The target is a Toprim domain-containing protein from a Candidatus Aenigmatarchaeota archaeon, possibly a single domain of it: MDKEMEAFLELKNLVEKMNVEISCVLVEGRKDKEALQKIGYKGKIVYANELRKAKGKIVILTDFDEEGKEIAKRIIRILGERNVDMFFRNEIGKILKSIGRNDIQAISNLCKKYEKFL

The starting binder is a nanobody: QVQLVETGGGSVQAGDSLTLSCAASERGVSIFKMGWYRQVPGKEREPVAALNLSTGKANYADSVEGRFTISRDNAKNTMYLRMSSLKPEDTAVYYCAAVTLRRRSWYYLYWGQGTQVTVSS

This is the structural model for those sequences.
Amino acid sequence: MDKEMEAFLELKNLVEKMNVEISCVLVEGRKDKEALQKIGYKGKIVYANELRKAKGKIVILTDFDEEGKEIAKRIIRILGERNVDMFFRNEIGKILKSIGRNDIQAISNLCKKYEKFL
Amino acid sequence: QVQLVETGGGSVQAGDSLTLSCAASERGVSIFKMGWYRQVPGKEREPVAALNLSTGKANYADSVEGRFTISRDNAKNTMYLRMSSLKPEDTAVYYCAAVTLRRRSWYYLYWGQGTQVTVSS
Repeated sequence: MDKEMEAFLELKNLVEKMNVEISCVLVEGRKDKEALQKIGYKGKIVYANELRKAKGKIVILTDFDEEGKEIAKRIIRILGERNVDMFFRNEIGKILKSIGRNDIQAISNLCKKYEKFL
Repeated sequence: QVQLVETGGGSVQAGDSLTLSCAASERGVSIFKMGWYRQVPGKEREPVAALNLSTGKANYADSVEGRFTISRDNAKNTMYLRMSSLKPEDTAVYYCAAVTLRRRSWYYLYWGQGTQVTVSS
């Protein structure tokens, strides 16, 4: 069974839903932004240190390690729970965990391996 | 749904050619990409070739580019992988794969059962 290939396809499907359902994604850095663009996210991407630019329904995509989770908790307190969508963050975290990863950069690695074939 | 049946595998010598076939039967869904993957025991399945059925564009893994050709016969709903200049490292189980799109936002992946290709020195 090819868990990475399945994860890539699940991520593509999830991102297509994000393109329809959410307003903005918050990321930690430029490589994370590039990874999301590469997997097909077409909406607004804002850096976590520029929260004032985030509007509408927001998905927080800091890494899923302890530091990234703490950053996400702090952002939720600042923005208010009603403005943050936890569904997509949680689903992405599950998919990455299924292949032994906890970082957004893993998305870029999957794209390099599978994007021309799936 | 989708059923895929591979044929054409076998044992050949290095330098030989072999053509794999994948007959597709789908119901209630549309296939928009088809491809070939291969797996050596103990390793992950790896992509070999893919064909976008709406554009006709083919993509190949670097290890097979120039030696393998993917094609499709629309009348028979059958995809082919023509493999030439075969090398021992091409030895693997080859799987046909199809990607469908349901309700625009959903990609589903279907697999055949695989066909063995063995290339001897």

The site comprises the target's N-terminal stretch, Met1 to Lys17, which is mostly helical, and its C-terminal end, Tyr114 to Leu118. Numbering runs sequentially along each chain, not by an antibody scheme. Mutated residues always belong to the nanobody, and the partners they touch to the target. All structures and binding outcomes here are computed, and none is measured.

The first design changes arginine 102 to aspartate in CDR3. The starting nanobody cannot be placed reliably on the target, so the arginine's contacts are unknown. The mutant is a better predicted binder and is kept. Asp102 has no consistent partner, so contacts do not explain the gain.

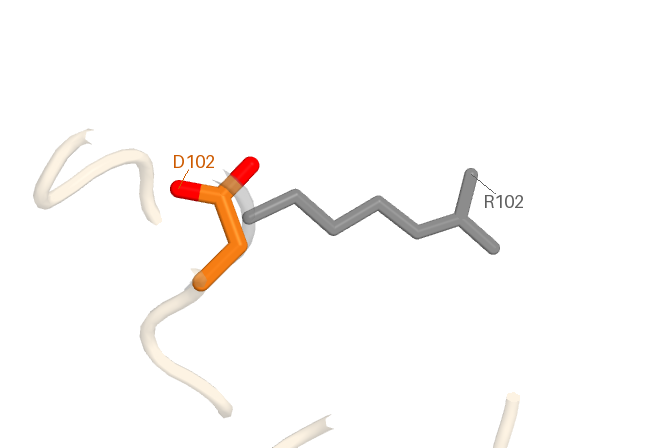
Arginine 102 to aspartate, with the old side chain gray and the new one orange; target residues, blue in close-ups, are too distant to appear. Dashes in these pictures mark polar contacts in a single prediction; some don't hold up in repeat predictions, and the text doesn't count them.

Leu109 in CDR3 rests against Leu9. Changing leucine 109 to aspartate makes predicted affinity far lower, and the complex no longer settles into a reliable arrangement. A charge is probably costly against this nonpolar patch.

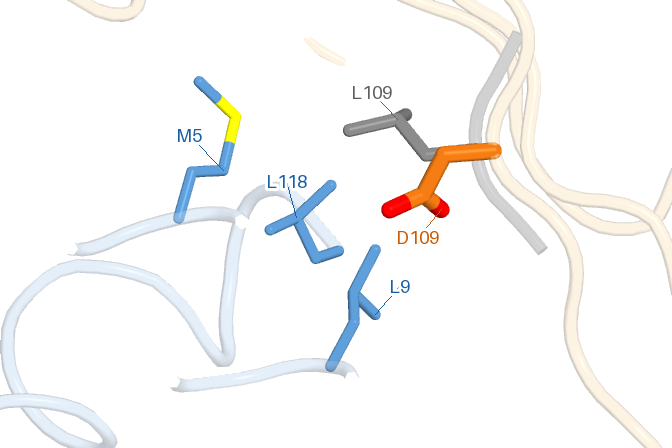
Leucine 109 to aspartate, overlaid on the earlier pose, with target Met5, Leu9 and Leu118.

Two CDR3 mutations come together, tryptophan 106 to leucine and tyrosine 107 to serine. Trp106 lies against Lys17, while Tyr107 touches Lys12 and hydrogen-bonds through its backbone to Asn13. The modelled interaction gets much stronger, and both mutations carry forward. Leu106 meets Asn13 as well as Lys17, and Ser107 keeps the backbone bond. Smaller side chains may seat the loop more comfortably on the helix.

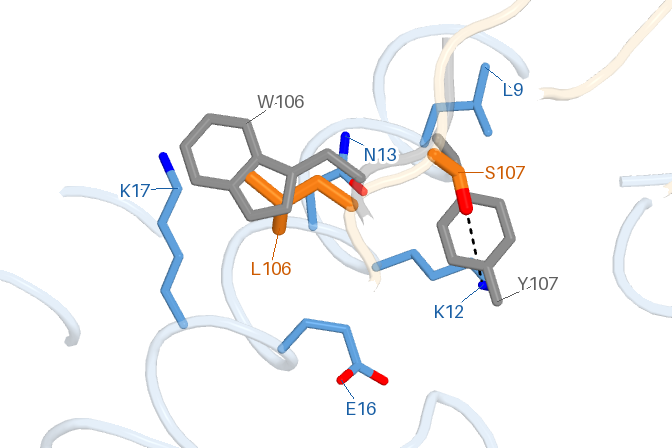
Tryptophan 106 to leucine and tyrosine 107 to serine, with target Lys12, Asn13 and Lys17.

The next design combines serine 105 to asparagine with serine 107 to tyrosine. Ser105 grazes Asn13 and Glu16, and Ser107 offers only its backbone bond. The pair scores below the best design so far. Asn105 leans on Glu16 and Tyr107 on Leu9 and Lys12, so added contact is evidently not enough.

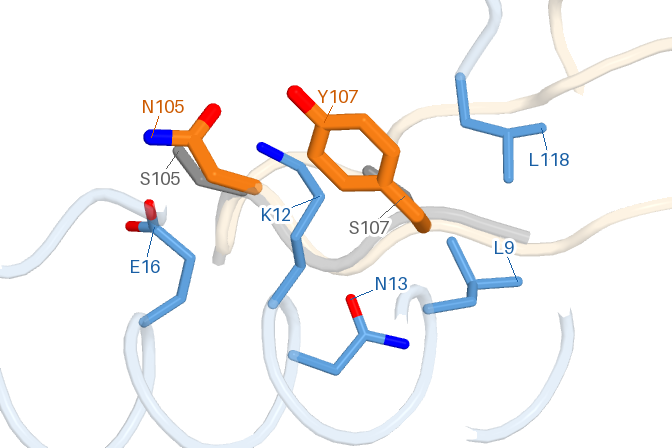
Serine 105 to asparagine and serine 107 to tyrosine, with target Leu9, Lys12, Asn13 and Glu16.

Serine 107 to tyrosine is now made alone, at the residue bonded to Asn13. It is predicted to weaken binding. The bond survives, the ring reaches Leu9 and Lys12, and nanobody Tyr60 gains a backbone hydrogen bond to Lys116. These contacts do not explain the loss, but the reversal suggests that serine contributes to the earlier gain.

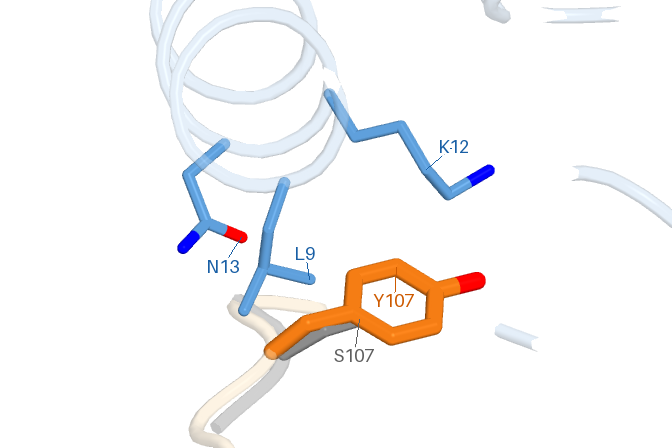
Serine 107 to tyrosine, with target Leu9, Lys12 and Asn13.

Lysine 33 to valine in CDR1 is paired with leucine 109 to isoleucine. Lys33 touches Leu118 and hydrogen-bonds to its backbone, and Leu109 now contacts Leu9 and Leu118. Predicted affinity is higher, and both are retained. Val33 still meets Leu118, while Ile109 covers Met5 and Leu9. In the nanobody framework, Arg45 picks up Asp2 and Pro47 picks up Tyr114, although Trp111 leaves Met5 and Glu44 nears the like-charged Glu4. The branched side chains may fit this nonpolar surface better, but neither earns separate credit.

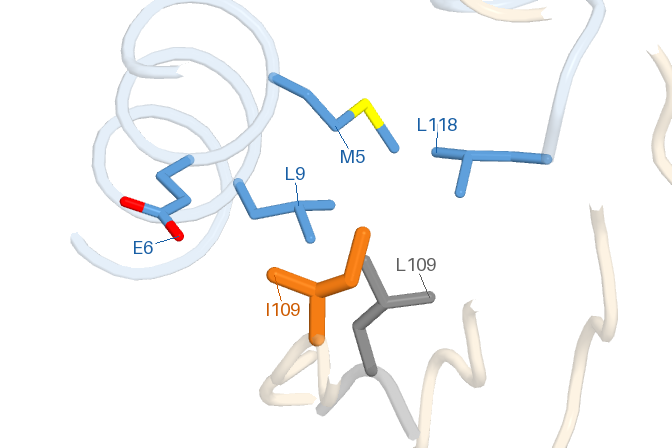
Leucine 109 to isoleucine, with target Met5, Glu6, Leu9 and Leu118.

Arginine 104 to proline and serine 105 to lysine alter CDR3 residues that only brush the helix, the former at Lys17 and the latter at Asn13 and Glu16. The result is a poorer predicted binder. Pro104 has no lasting contact and Lys105 hardly reaches Glu16. Proline may constrain the loop unfavorably.

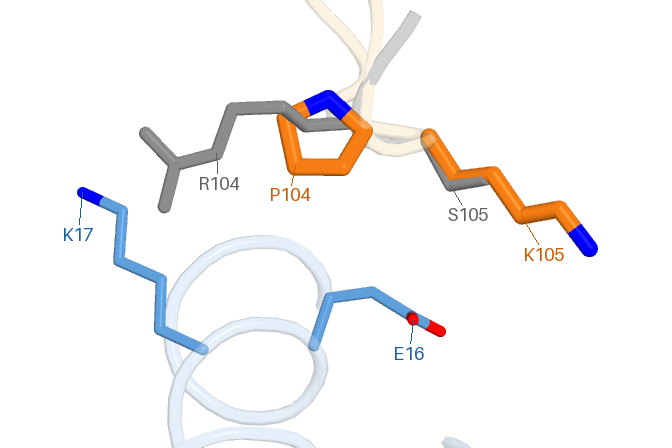
Arginine 104 to proline and serine 105 to lysine, with target Glu16 and Lys17.

Asparagine 59 to glycine in CDR2 accompanies serine 105 to glutamate. Asn59 lies against Lys116 and hydrogen-bonds to its backbone, whereas Ser105 skims Asn13 and Glu16. The modelled interaction gets weaker. Gly59 loses the bond and only grazes Lys116 and Phe117, and Glu105 presses against Glu16. Either the missing bond or this new repulsion could be responsible, even though nanobody Glu44 is no longer close to Glu4.

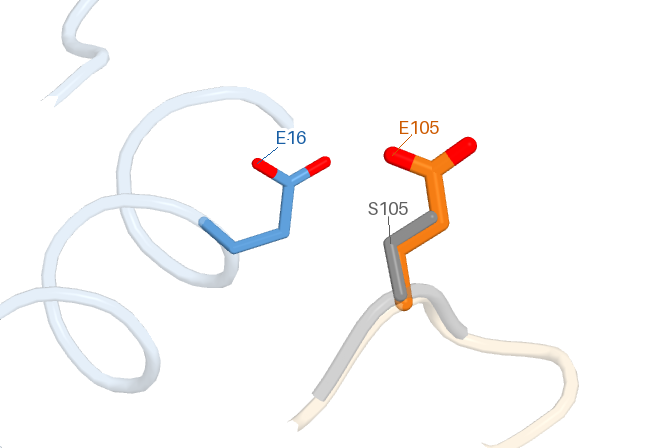
Serine 105 to glutamate, with target Glu16.

Tyr108 in CDR3 makes slight contact with Leu9 and Asn13. With tyrosine 108 to methionine, the design scores below the best design so far. Met108 keeps just a faint touch on Leu9. So little changes at the interface that the ring may instead serve to support the loop.

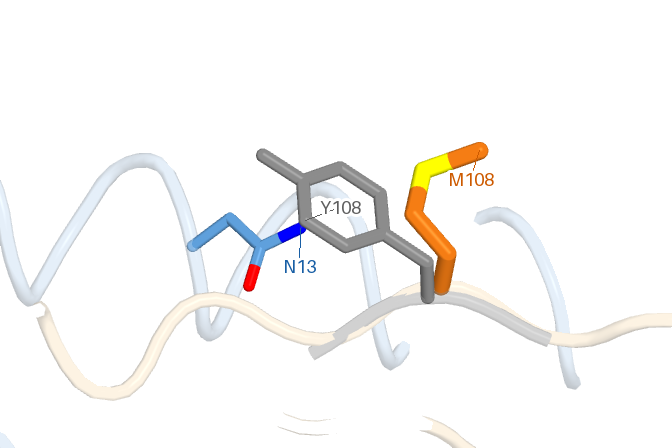
Tyrosine 108 to methionine, with target Asn13.

Serine 107 to phenylalanine puts a nonpolar ring on the residue whose backbone binds Asn13. Predicted affinity is lower. Like tyrosine, Phe107 keeps the bond and adds Leu9 and Lys12, so tyrosine's hydroxyl is unlikely to account for its earlier result.

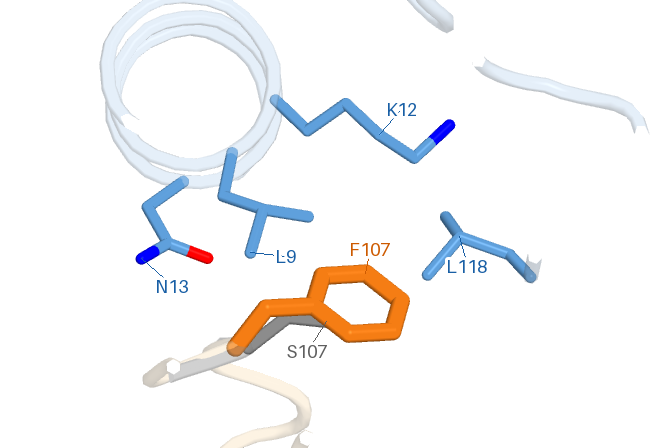
Serine 107 to phenylalanine, with target Leu9, Lys12, Asn13 and Leu118.

Another design joins valine 33 to isoleucine, alanine 50 to valine, leucine 106 to isoleucine and serine 107 to tyrosine. Val33 contacts Leu118, Ala50 in CDR2 contacts Phe117, and the other two engage Asn13. This is a far poorer predicted binder, with no dependable placement on the target. Extra bulk may crowd the target's C-terminal end, but no single mutation can be blamed.

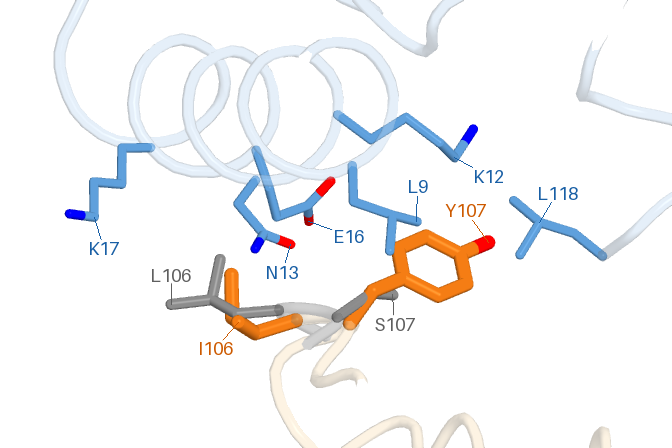
Leucine 106 to isoleucine and serine 107 to tyrosine, with target Leu9, Lys12, Asn13 and Lys17.

Phenylalanine 32 to leucine in CDR1 is combined with serine 105 to arginine, leucine 106 to histidine and serine 107 to glutamate. Phe32 brushes Leu118, and the three CDR3 residues gather around Asn13. The set is predicted to weaken binding. Glu107 forms a salt bridge with Lys12, His106 stays on Asn13 and Arg105 grazes it, but Leu32 loses touch with the target. The new charge pair apparently cannot offset the other changes.

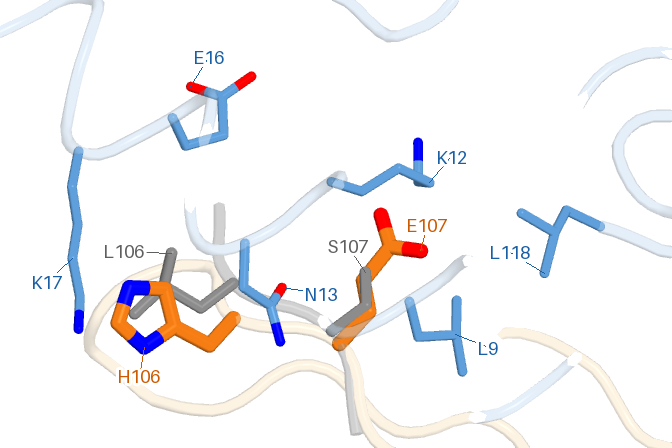
Leucine 106 to histidine and serine 107 to glutamate, with target Lys12, Asn13 and Glu16.

Serine 105 to aspartate comes with isoleucine 109 to leucine. Ser105 sits at the edge of Asn13 and Glu16, and Ile109 spans Met5 and Leu9. The modelled interaction gets much weaker. Asp105 has no stable partner and Leu109 keeps only Leu9. Nanobody Val99 gains Leu9, but Trp111 in the framework loses its hydrogen bond to Glu6. Altered packing and an acid near Glu16 are both plausible causes.

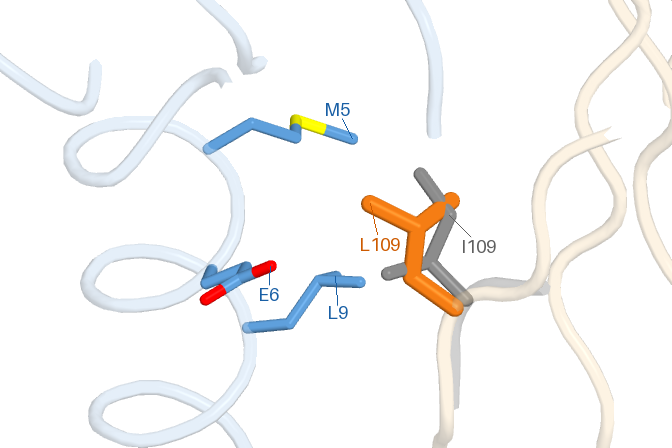
Isoleucine 109 to leucine, with target Met5, Glu6 and Leu9.

Phenylalanine 32 to leucine and tyrosine 108 to aspartate replace two rings in light contact, the first with Leu118 and the second with Leu9 and Asn13. Predicted affinity is far lower. Leu32 disengages, while Asp108 keeps the same faint contacts. These small differences hardly explain the drop, which again suggests a structural role for Tyr108.

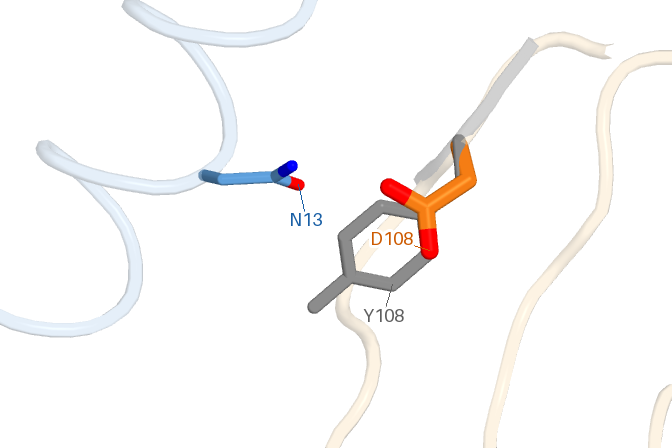
Tyrosine 108 to aspartate, with target Asn13.

Valine 33 to isoleucine and leucine 106 to methionine change residues resting on Leu118 and Asn13, respectively. This design scores below the best design so far. Ile33 retains Leu118, and Met106 stretches across Asn13, Glu16 and Lys17. The contacts give no clear reason, though added bulk at 33 or flexibility at 106 could carry a cost.

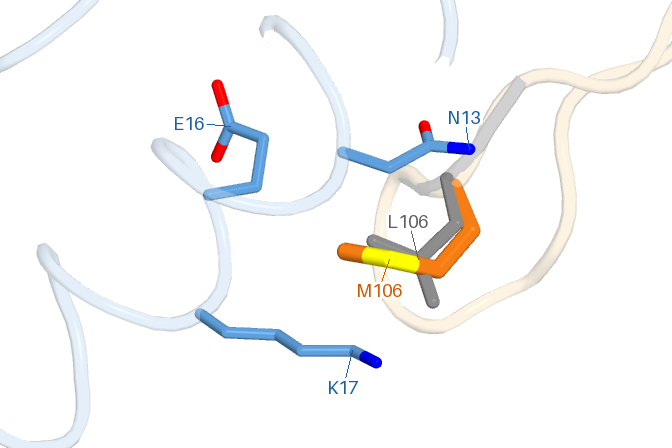
Leucine 106 to methionine, with target Asn13, Glu16 and Lys17.

Phenylalanine 32 to tyrosine is combined with valine 99 to isoleucine, serine 105 to glycine and serine 107 to tyrosine. Phe32 grazes Leu118, Val99 in CDR3 rests on it, Ser105 skims Asn13 and Glu16, and Ser107 bonds to Asn13. The combination is predicted to strengthen binding and is kept. Tyr32 now sits against Leu118, Ile99 bridges Leu9 and Leu118, and Tyr107 reaches both leucines and Lys12 while keeping its backbone bond. Gly105 stays marginal; elsewhere in the nanobody, Leu106 gains Glu16 and Ile109 loses Met5. Tyr107, unfavorable alone, may now join a shared nonpolar cluster, although the individual contributions cannot be separated.

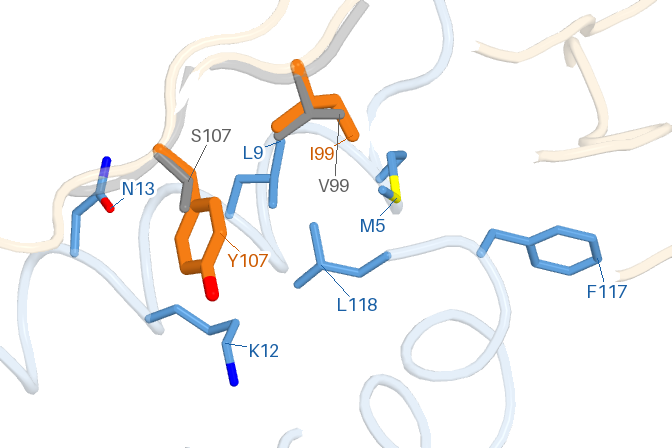
Valine 99 to isoleucine and serine 107 to tyrosine, with target Leu9, Lys12, Asn13 and Leu118.

This design is the best overall, a far better predicted binder than the start, with a confidently modelled interface: QVQLVETGGGSVQAGDSLTLSCAASERGVSIYVMGWYRQVPGKEREPVAALNLSTGKANYADSVEGRFTISRDNAKNTMYLRMSSLKPEDTAVYYCAAITLDRRGLYYIYWGQGTQVTVSS

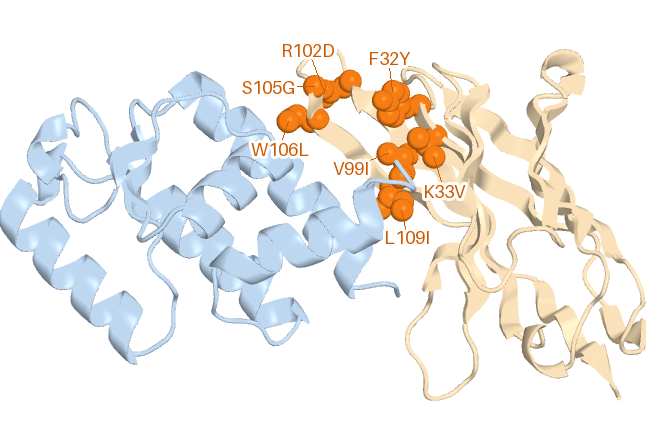
The final complex, with the target pale blue, the nanobody pale orange and side chains that differ from the start as orange spheres.

The predictions favor a binder that covers the target's Leu9 and Leu118 with nonpolar and aromatic side chains, here Tyr32, Val33, Ile99, Tyr107 and Ile109. Along the helix, they favor leucine at binder position 106 and a backbone hydrogen bond from 107 to target Asn13. Serine is preferred at 107 until tyrosine arrives together with Tyr32, Ile99 and Gly105. Binder Asp102 and Tyr108 are also favored despite little or no contact.

Around this center, the target's Tyr114 and Phe117 take small nonpolar partners, binder Pro47 and Ala50, and its Lys116 takes hydrogen bonds from Asn59 and Tyr60 and a salt bridge from Asp62. Framework Tyr37, Arg45 and Trp111 cover the target's N-terminal end. The predictions disfavor aspartate at binder position 109 and replacement of Tyr108. On evidence from combined mutations only, they also discourage leucine at 32, isoleucine at 33, valine at 50, glycine at 59, and charged or larger side chains at 105.